Designing a minibinder against a Euzebya TfoX domain

A phenylalanine on a loop, next to a methionine-rich surface, was the landmark of this site on the TfoX N-terminal domain-containing protein from Euzebya. Every structure here was computed, and every binding outcome was inferred from those models rather than measured.

Target sequence: MGEKGARLTADATARAEQLVEEWQPLGPVTSKKMFGGHGIFHDGSMFGMVDSKADVFLKARGEDSRVFEDAGSTKHGRMPYWSVPPTVADDEALLREWAQHAIDGIDR

Starting binder, 81 residues: SEEEETVSEIRQYFGSPEGLRHLRKVAKEFAPEVSFESYSLEEVIAALRRFLAEGKVTLEKLKLVLTEALDDFMEEIKANQ

Computed backbone of the complex, before any changes:
Amino acid sequence: MGEKGARLTADATARAEQLVEEWQPLGPVTSKKMFGGHGIFHDGSMFGMVDSKADVFLKARGEDSRVFEDAGSTKHGRMPYWSVPPTVADDEALLREWAQHAIDGIDR
Amino acid sequence: SEEEETVSEIRQYFGSPEGLRHLRKVAKEFAPEVSFESYSLEEVIAALRRFLAEGKVTLEKLKLVLTEALDDFMEEIKANQ
Repeated sequence: MGEKGARLTADATARAEQLVEEWQPLGPVTSKKMFGGHGIFHDGSMFGMVDSKADVFLKARGEDSRVFEDAGSTKHGRMPYWSVPPTVADDEALLREWAQHAIDGIDR
Repeated sequence: SEEEETVSEIRQYFGSPEGLRHLRKVAKEFAPEVSFESYSLEEVIAALRRFLAEGKVTLEKLKLVLTEALDDFMEEIKANQ
């Protein structure tokens, strides 16, 4: 079992790098360090972020947010970024499906 | 310090007139009763520092809101090309 708390405080970079690697099947996914966390981009458009605690958020607006609301995700402020529940965040295949959903919504 | 690094990034990313407009929206999130329309970059930064000192926002939350605001700014830049 990993040291969850230590990873959350120290491991935002590692989490972002892991997601970029795991999400390559979705297309050209990259990351950029921003304000102590990381923005996650598909073909130059941001669709996700990893905060300084290594928590993952995915972008969803309007109707696209329904998946997040139904799963009990929380929205950060008035911005269109939603937390990913631990059960999704810890399941590589399921998280990739959620990331694809966010990518599909980029142009909305 | 972590706060000073954040302020440095604010200056880097939000220093243009267009960027400043987005930074004012961040300040507005935490002080909706205030008009920031005439605030300079340094005046908005000073307001954000005060919000941190008063406990109106944690540095963690502020960083998240700033990252989201930068995404919005970058989308605006793209739309205008």

At the start, binder Glu9, Tyr13 and Phe14, in and just after helix 1, surrounded target Phe35 together with Lys63, Leu66 and Leu70 of helix 4. Helix 4 also crossed the neighbouring target strands. Each trial altered the best binder so far, called the working design.

Trial 1. Changing Ile10 to Val, Lys63 to Glu and Asp71 to Lys lowered predicted affinity. Binder Lys63 had rested against target Phe35, which Ile10 only grazed, while Asp71 had formed a salt bridge with target Lys59. The variant could not be placed reliably, so repulsion between the new lysine and target Lys59 is only a plausible cause.

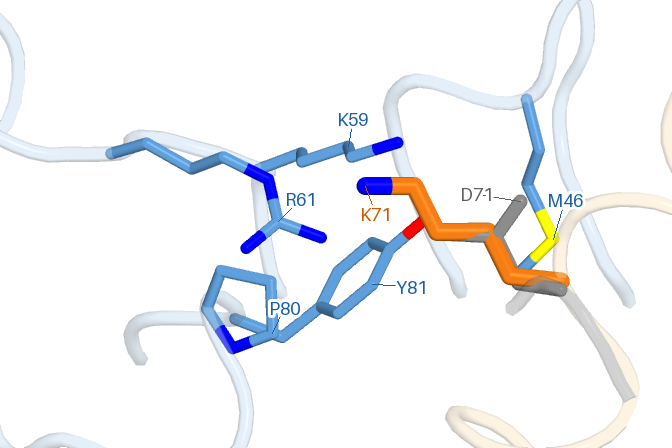
Asp71 to Lys overlaid on the earlier pose, with the old side chain gray, the new one orange and target residues including Lys59 and Tyr81 blue. Here and below, any dashes link polar atoms that lie close in one sampled model; a bond that most other predictions lack is treated as absent in the text.

Trial 2. With Leu64 to Met, Glu68 to Leu, Asp72 to Ala and Met74 to Phe, the variant scored below the starting design. Along helix 4, Leu64 had touched target Phe57 and His76, Glu68 target Met79 and Tyr81, and Met74 target Phe41. No dependable pose emerged to show which substitution was responsible.

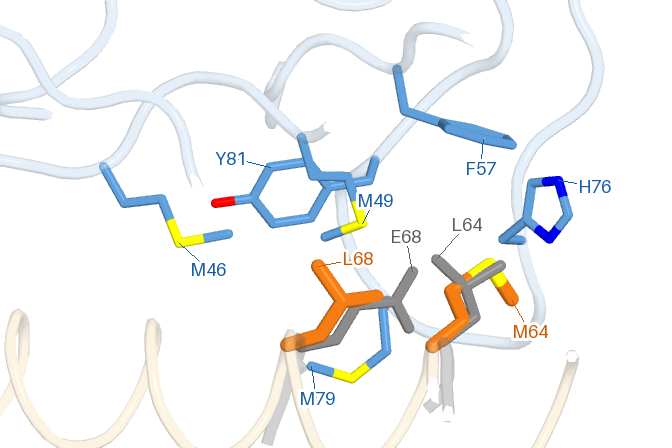
Glu68 to Leu and Leu64 to Met overlaid on the earlier pose, near target Phe57, His76 and Met79.

Trial 3. Ala53 to Ser, Leu64 to Val and Glu68 to Ile raised predicted affinity greatly and gave the new working design. Ile68 kept the glutamate's contacts with target Met79 and Tyr81 and added Met49 and His76. Val64 exchanged target Phe57 for Met49, while binder Ser53 made no steady contact. The two branched side chains probably fitted this largely nonpolar patch better, though neither was tested alone.

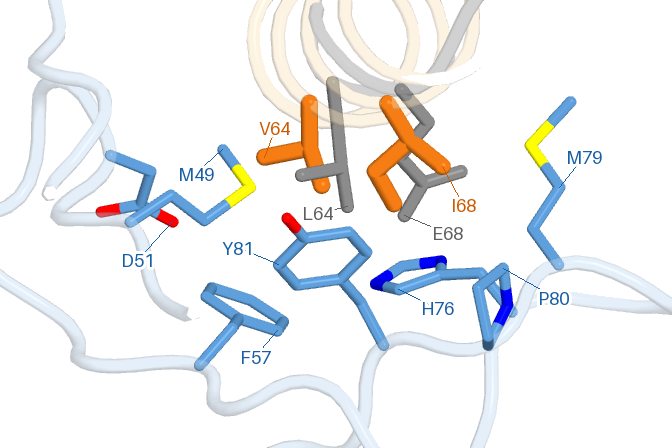
Glu68 to Ile and Leu64 to Val, with target Met49, His76, Met79 and Tyr81.

Trial 4. Glu9 to Asp, Leu66 to Arg, Ile68 to Thr and Glu75 to Gln made a much poorer predicted binder. Its placement was uncertain. Arginine may have been a poor partner for target Phe35, the shorter aspartate may have missed that residue's backbone, and threonine offered less nonpolar surface to the target methionines.

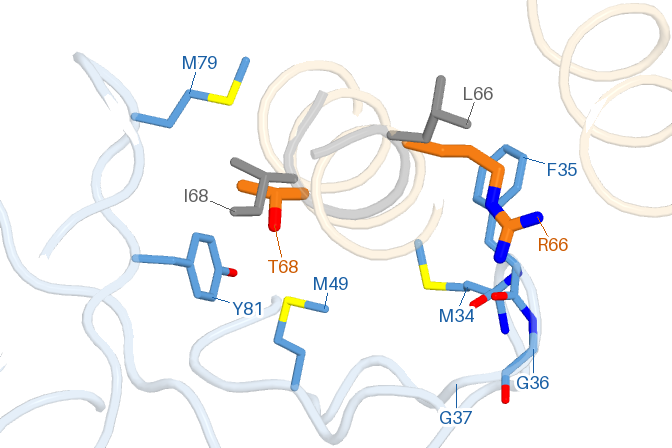
Ile68 to Thr and Leu66 to Arg overlaid on the earlier pose, near target Phe35, Met49 and Met79.

Trial 5. Predicted affinity fell sharply with Glu60 to Phe, Leu66 to Ile, Asp71 to Asn and Lys78 to Arg. Glu60 had hydrogen-bonded to target Ser52, which a phenylalanine side chain cannot do, and neutral Asn71 could not keep the salt bridge to target Lys59. Either loss could have mattered, but the model was too uncertain to tell.

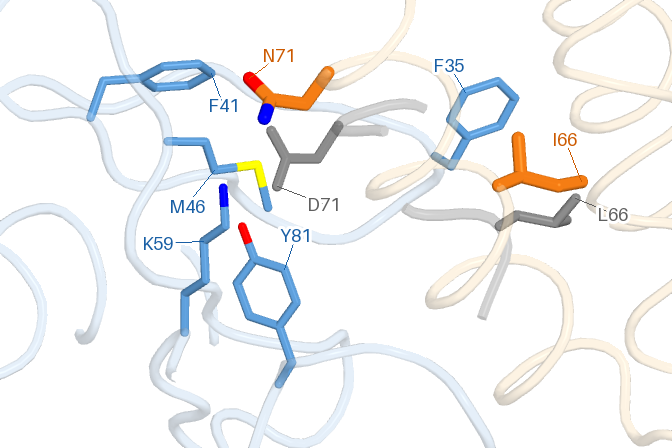
Asp71 to Asn and Leu66 to Ile, with target Phe35, Lys59 and Tyr81.

Trial 6. Glu9 to Lys, Met74 to Phe and Lys78 to Met were together expected to hurt badly. Binder Glu9 and Lys78 had hydrogen-bonded to the target backbone at Phe35 and Gly44 respectively, and Met74 had leaned on target Phe41. Losing those polar anchors may explain why the variant found no convincing position.

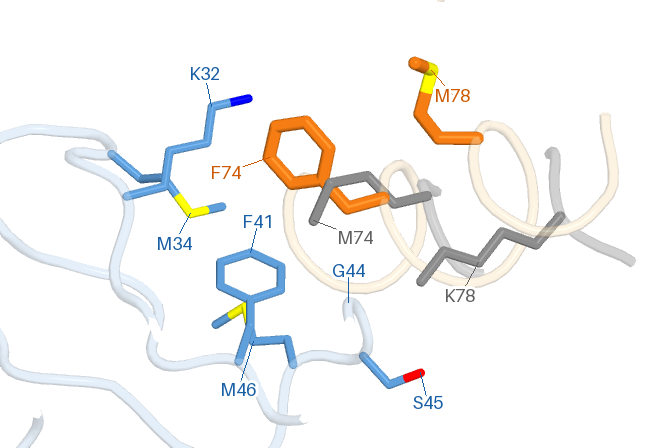
Met74 to Phe and Lys78 to Met overlaid on the earlier pose, near target Phe41 and Gly44.

Trial 7. The combination of Lys63 to Leu, Val64 to Asp, Thr67 to Glu and Ile68 to Met scored far below the working design. Binder positions 64, 67 and 68 had all touched target Met49. Burying two carboxylates there would probably be costly, although no trustworthy pose was available to check this.

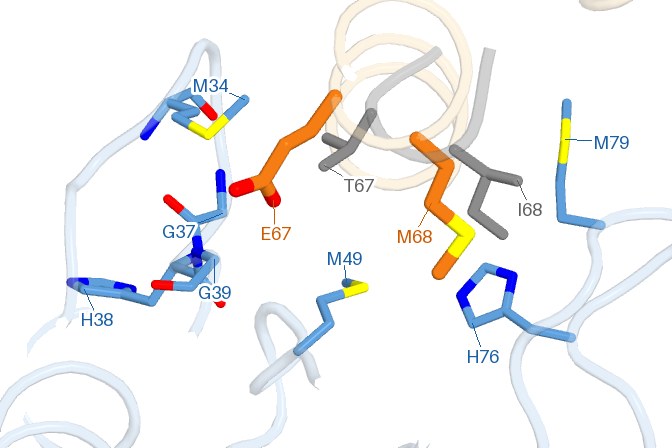
Thr67 to Glu and Ile68 to Met, with target Met34, Met49 and Met79.

Trial 8. Glu9 to Ile, Glu60 to Ile, Lys61 to Arg and Lys63 to His cut predicted affinity steeply. Arg61 and His63 kept their neighbours, but Ile9 lost the hydrogen bond to target Phe35 and Ile60 those to target Ser52. Binder Tyr13 and Phe14 also left target Phe35, and the bridge to target Lys59 broke. The lost hydrogen bonds may have helped align the wider interface.

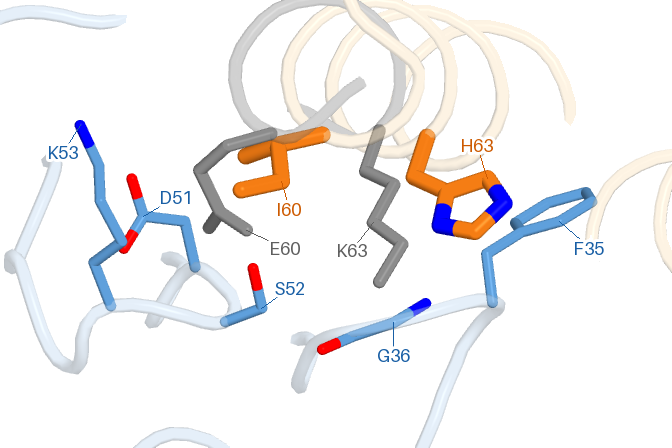
Glu60 to Ile and Lys63 to His, with target Phe35, Ser52 and Lys53.

Trial 9. Swapping Glu9 to Trp, Glu60 to Thr, Lys63 to Val and Asp71 to Phe gave a far poorer predicted binder. The outgoing acidic residues had made polar contacts with target Phe35, Ser52, Lys59 and Tyr81. With the new contacts unresolved, the drop could not be assigned to either aromatic ring or to the smaller substitutions.

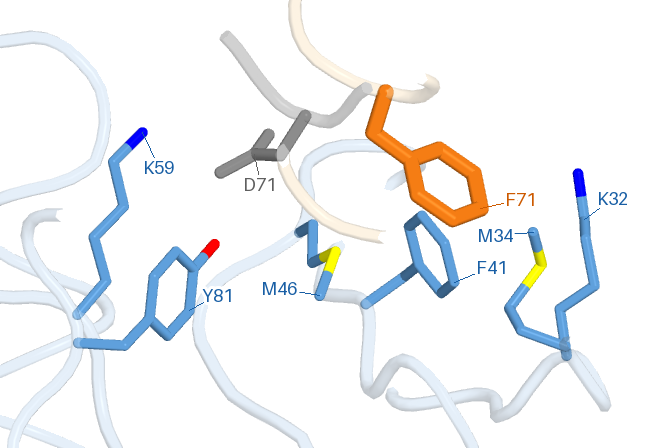
Asp71 to Phe, with target Met46, Lys59 and Tyr81.

Trial 10. Ser35 to Asp, Ile68 to Glu, Asp71 to Tyr and Asp72 to Gly scored above the working design and were carried forward. Tyr71 gave up the salt bridge to target Lys59 but lay against Met46, Met79, Pro80 and Tyr81, a surface suited to a ring. The restored Glu68 now engaged target Arg78 through a salt bridge and a backbone hydrogen bond, and binder Tyr13 gained a hydrogen bond to the backbone of target Lys33. Binder Asp35 and Gly72 had no steady partners. The best residue at 68 may therefore depend on its neighbours.

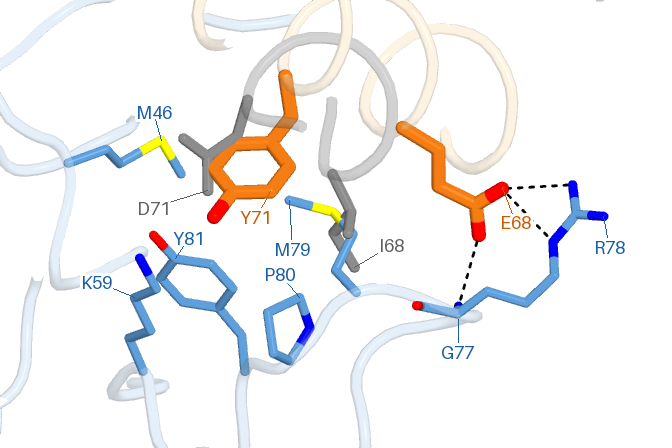
Asp71 to Tyr and Ile68 to Glu, with target Met46, Arg78, Pro80 and Tyr81.

Trial 11. After Glu9 to Met, Glu29 to Trp and Lys63 to Ile, predicted affinity dropped heavily. The new side chains could replace neither Glu9's hydrogen bond to target Phe35 nor the salt bridge from Glu29, in helix 2, to target Arg78. Those losses may have contributed, but the complex was not modelled reliably.

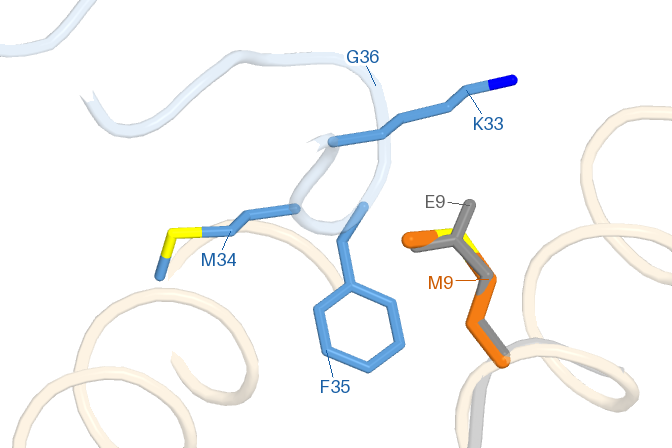
Glu9 to Met overlaid on the earlier pose, near target Met34 and Phe35.

Trial 12. Tyr39 to Thr, Val64 to Leu, Phe73 to Leu and Met74 to Leu were expected to help, and all joined the working design. Leu64 settled against target Gly77, which valine had only brushed. Leu74 kept target Phe41 but left Met34, and binder Glu75 gained a salt bridge to target Lys59. Binder positions 39 and 73 made no steady contact. A subtle reseating of helix 4 could account for the gain.

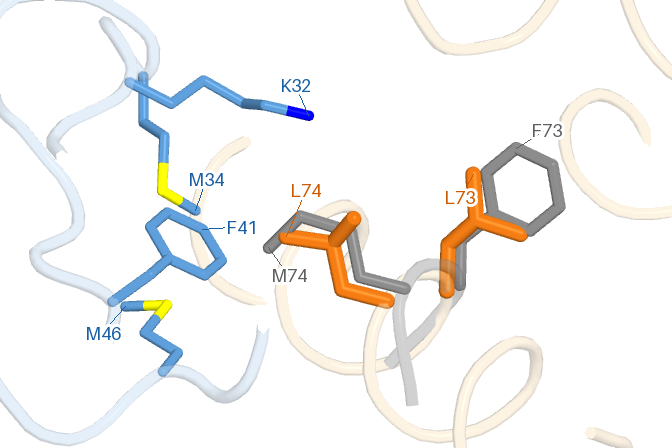
Met74 to Leu and Phe73 to Leu, with target Met34 and Phe41.

Trial 13. Ile10 to Val, Lys63 to Asn, Glu68 to Tyr and Tyr71 to Val produced a large fall in predicted affinity. No clear pose remained. Tyr68 lacked the charge to pair with target Arg78, Val71 was presumably too small to span target Met46 and Pro80, and the other substitutions shortened side chains that had touched target Phe35.

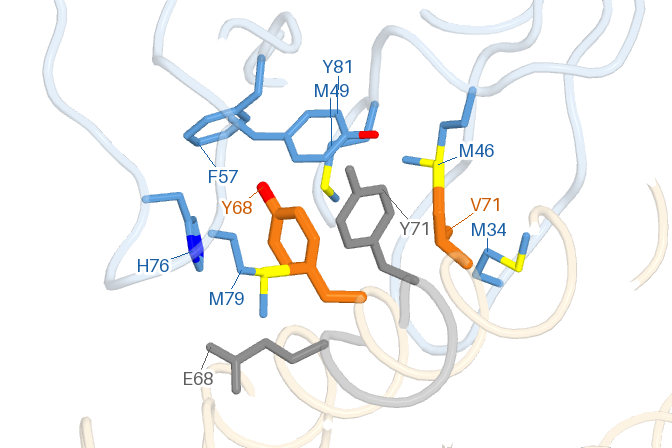
Tyr71 to Val and Glu68 to Tyr, with target Met46, Met79 and Tyr81.

Trial 14. A variant carrying Tyr13 to Leu, Leu66 to Met, Leu70 to Phe and Glu75 to Gln scored far below the working design. Leu13 and Met66 still reached target Phe35, but Leu13 lost target Lys32 and the Lys33 hydrogen bond, and Phe70 traded target Phe35 for Lys32. The salt bridges from binder Glu75 to target Lys59 and binder Lys78 to target Asp107 also disappeared, so the damage was probably spread out.

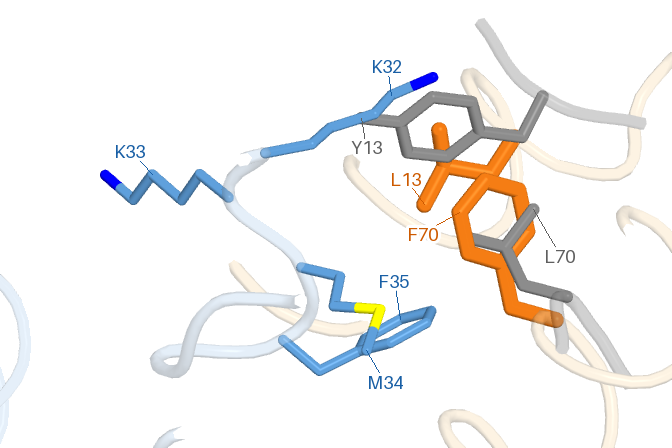
Tyr13 to Leu and Leu70 to Phe, with target Lys32, Lys33, Met34 and Phe35.

Trial 15. Glu5 to Leu, Glu9 to Leu and Glu75 to Arg were expected to hurt greatly. Leu5 hardly reached target Lys33, and Leu9 met target Phe35 without the hydrogen bond. Arg75 lost target Lys59 and sat near target Arg61, where repulsion was likely. The bridge to target Asp107 vanished again.

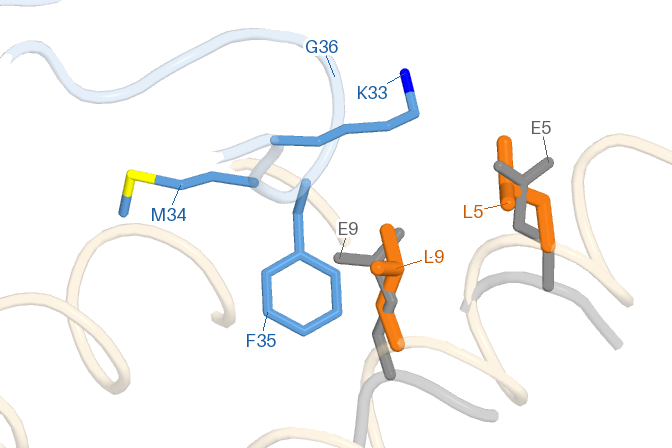
Glu9 to Leu and Glu5 to Leu, with target Lys33 and Phe35.

Trial 16. Leu64 to Ile, Leu70 to Ile, Glu75 to Lys and Lys78 to Glu yielded a much poorer predicted binder. It adopted a different pose, with Ile64 against target Met49, Phe57 and Tyr81, while Ile70 kept its partners. The bridges to target Lys59 and Asp107 were both gone, suggesting that the placement of the swapped charges mattered even with net charge unchanged.

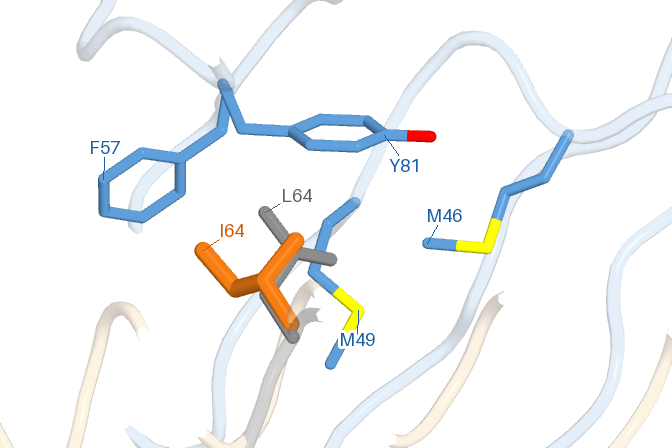
Leu64 to Ile, with the old binder overlaid on the new pose, near target Met49, Phe57 and Tyr81.

Trial 17. With Leu66 to Phe, Leu70 to Met and Glu75 to Trp, predicted affinity fell a long way. Both leucines had lain against target Phe35, and Glu75 had paired with target Lys59. Crowding at the loop and the missing charge are reasonable guesses, since no reliable placement emerged.

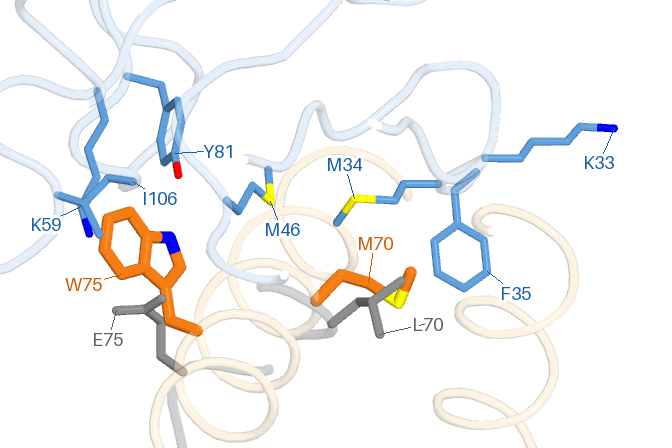
Glu75 to Trp and Leu70 to Met overlaid on the earlier pose, near target Met34, Phe35 and Lys59.

The working design from trial 12 was the best overall, a far better predicted binder than the start, with a confidently modelled interface. It carried Ser35 to Asp, Tyr39 to Thr, Ala53 to Ser, Asp71 to Tyr, Asp72 to Gly, Phe73 to Leu and Met74 to Leu. Positions 64 and 68 had returned to their original residues.

Final sequence: SEEEETVSEIRQYFGSPEGLRHLRKVAKEFAPEVDFESTSLEEVIAALRRFLSEGKVTLEKLKLVLTEALYGLLEEIKANQ

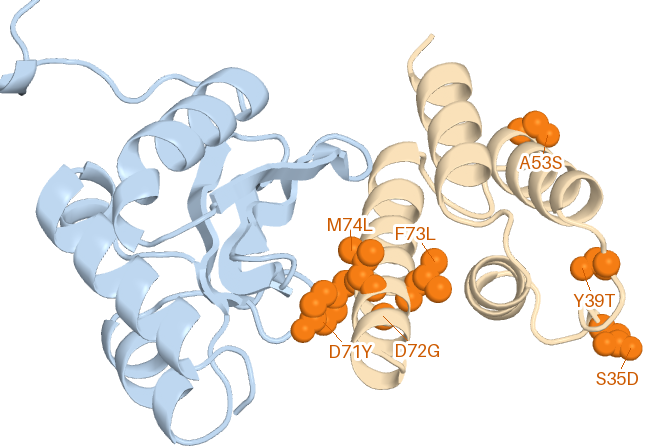
The final complex, with the target pale blue, the binder pale orange and side chains that differ from the start as orange spheres.

Substitutions always came in groups, so preferences at single positions remain inferences. The predictions favored enclosing target Phe35 with binder Thr6, Ile10, Phe14, Lys63, Leu66 and Leu70, while Glu9 and Tyr13 both touched it and hydrogen-bonded to the target backbone. Along helix 4, they favored tyrosine at 71 across target Met46, Met79, Pro80 and Tyr81, with threonine at 67 and leucines at 64 and 74. Around that core they favored complementary charges: binder Glu29 and Glu68 for target Arg78, binder Glu75 for target Lys59, and binder Lys78 for target Asp107. Isoleucine also served at 68 while 71 was aspartate.

The predictions disfavored every combination that replaced binder Glu9, Lys63, Leu66, Leu70 or Glu75, as well as those placing acids at 64 and 67 or phenylalanine at 74. Added nonpolar bulk generally fared poorly when it cost a hydrogen bond to the backbone of the target's loop.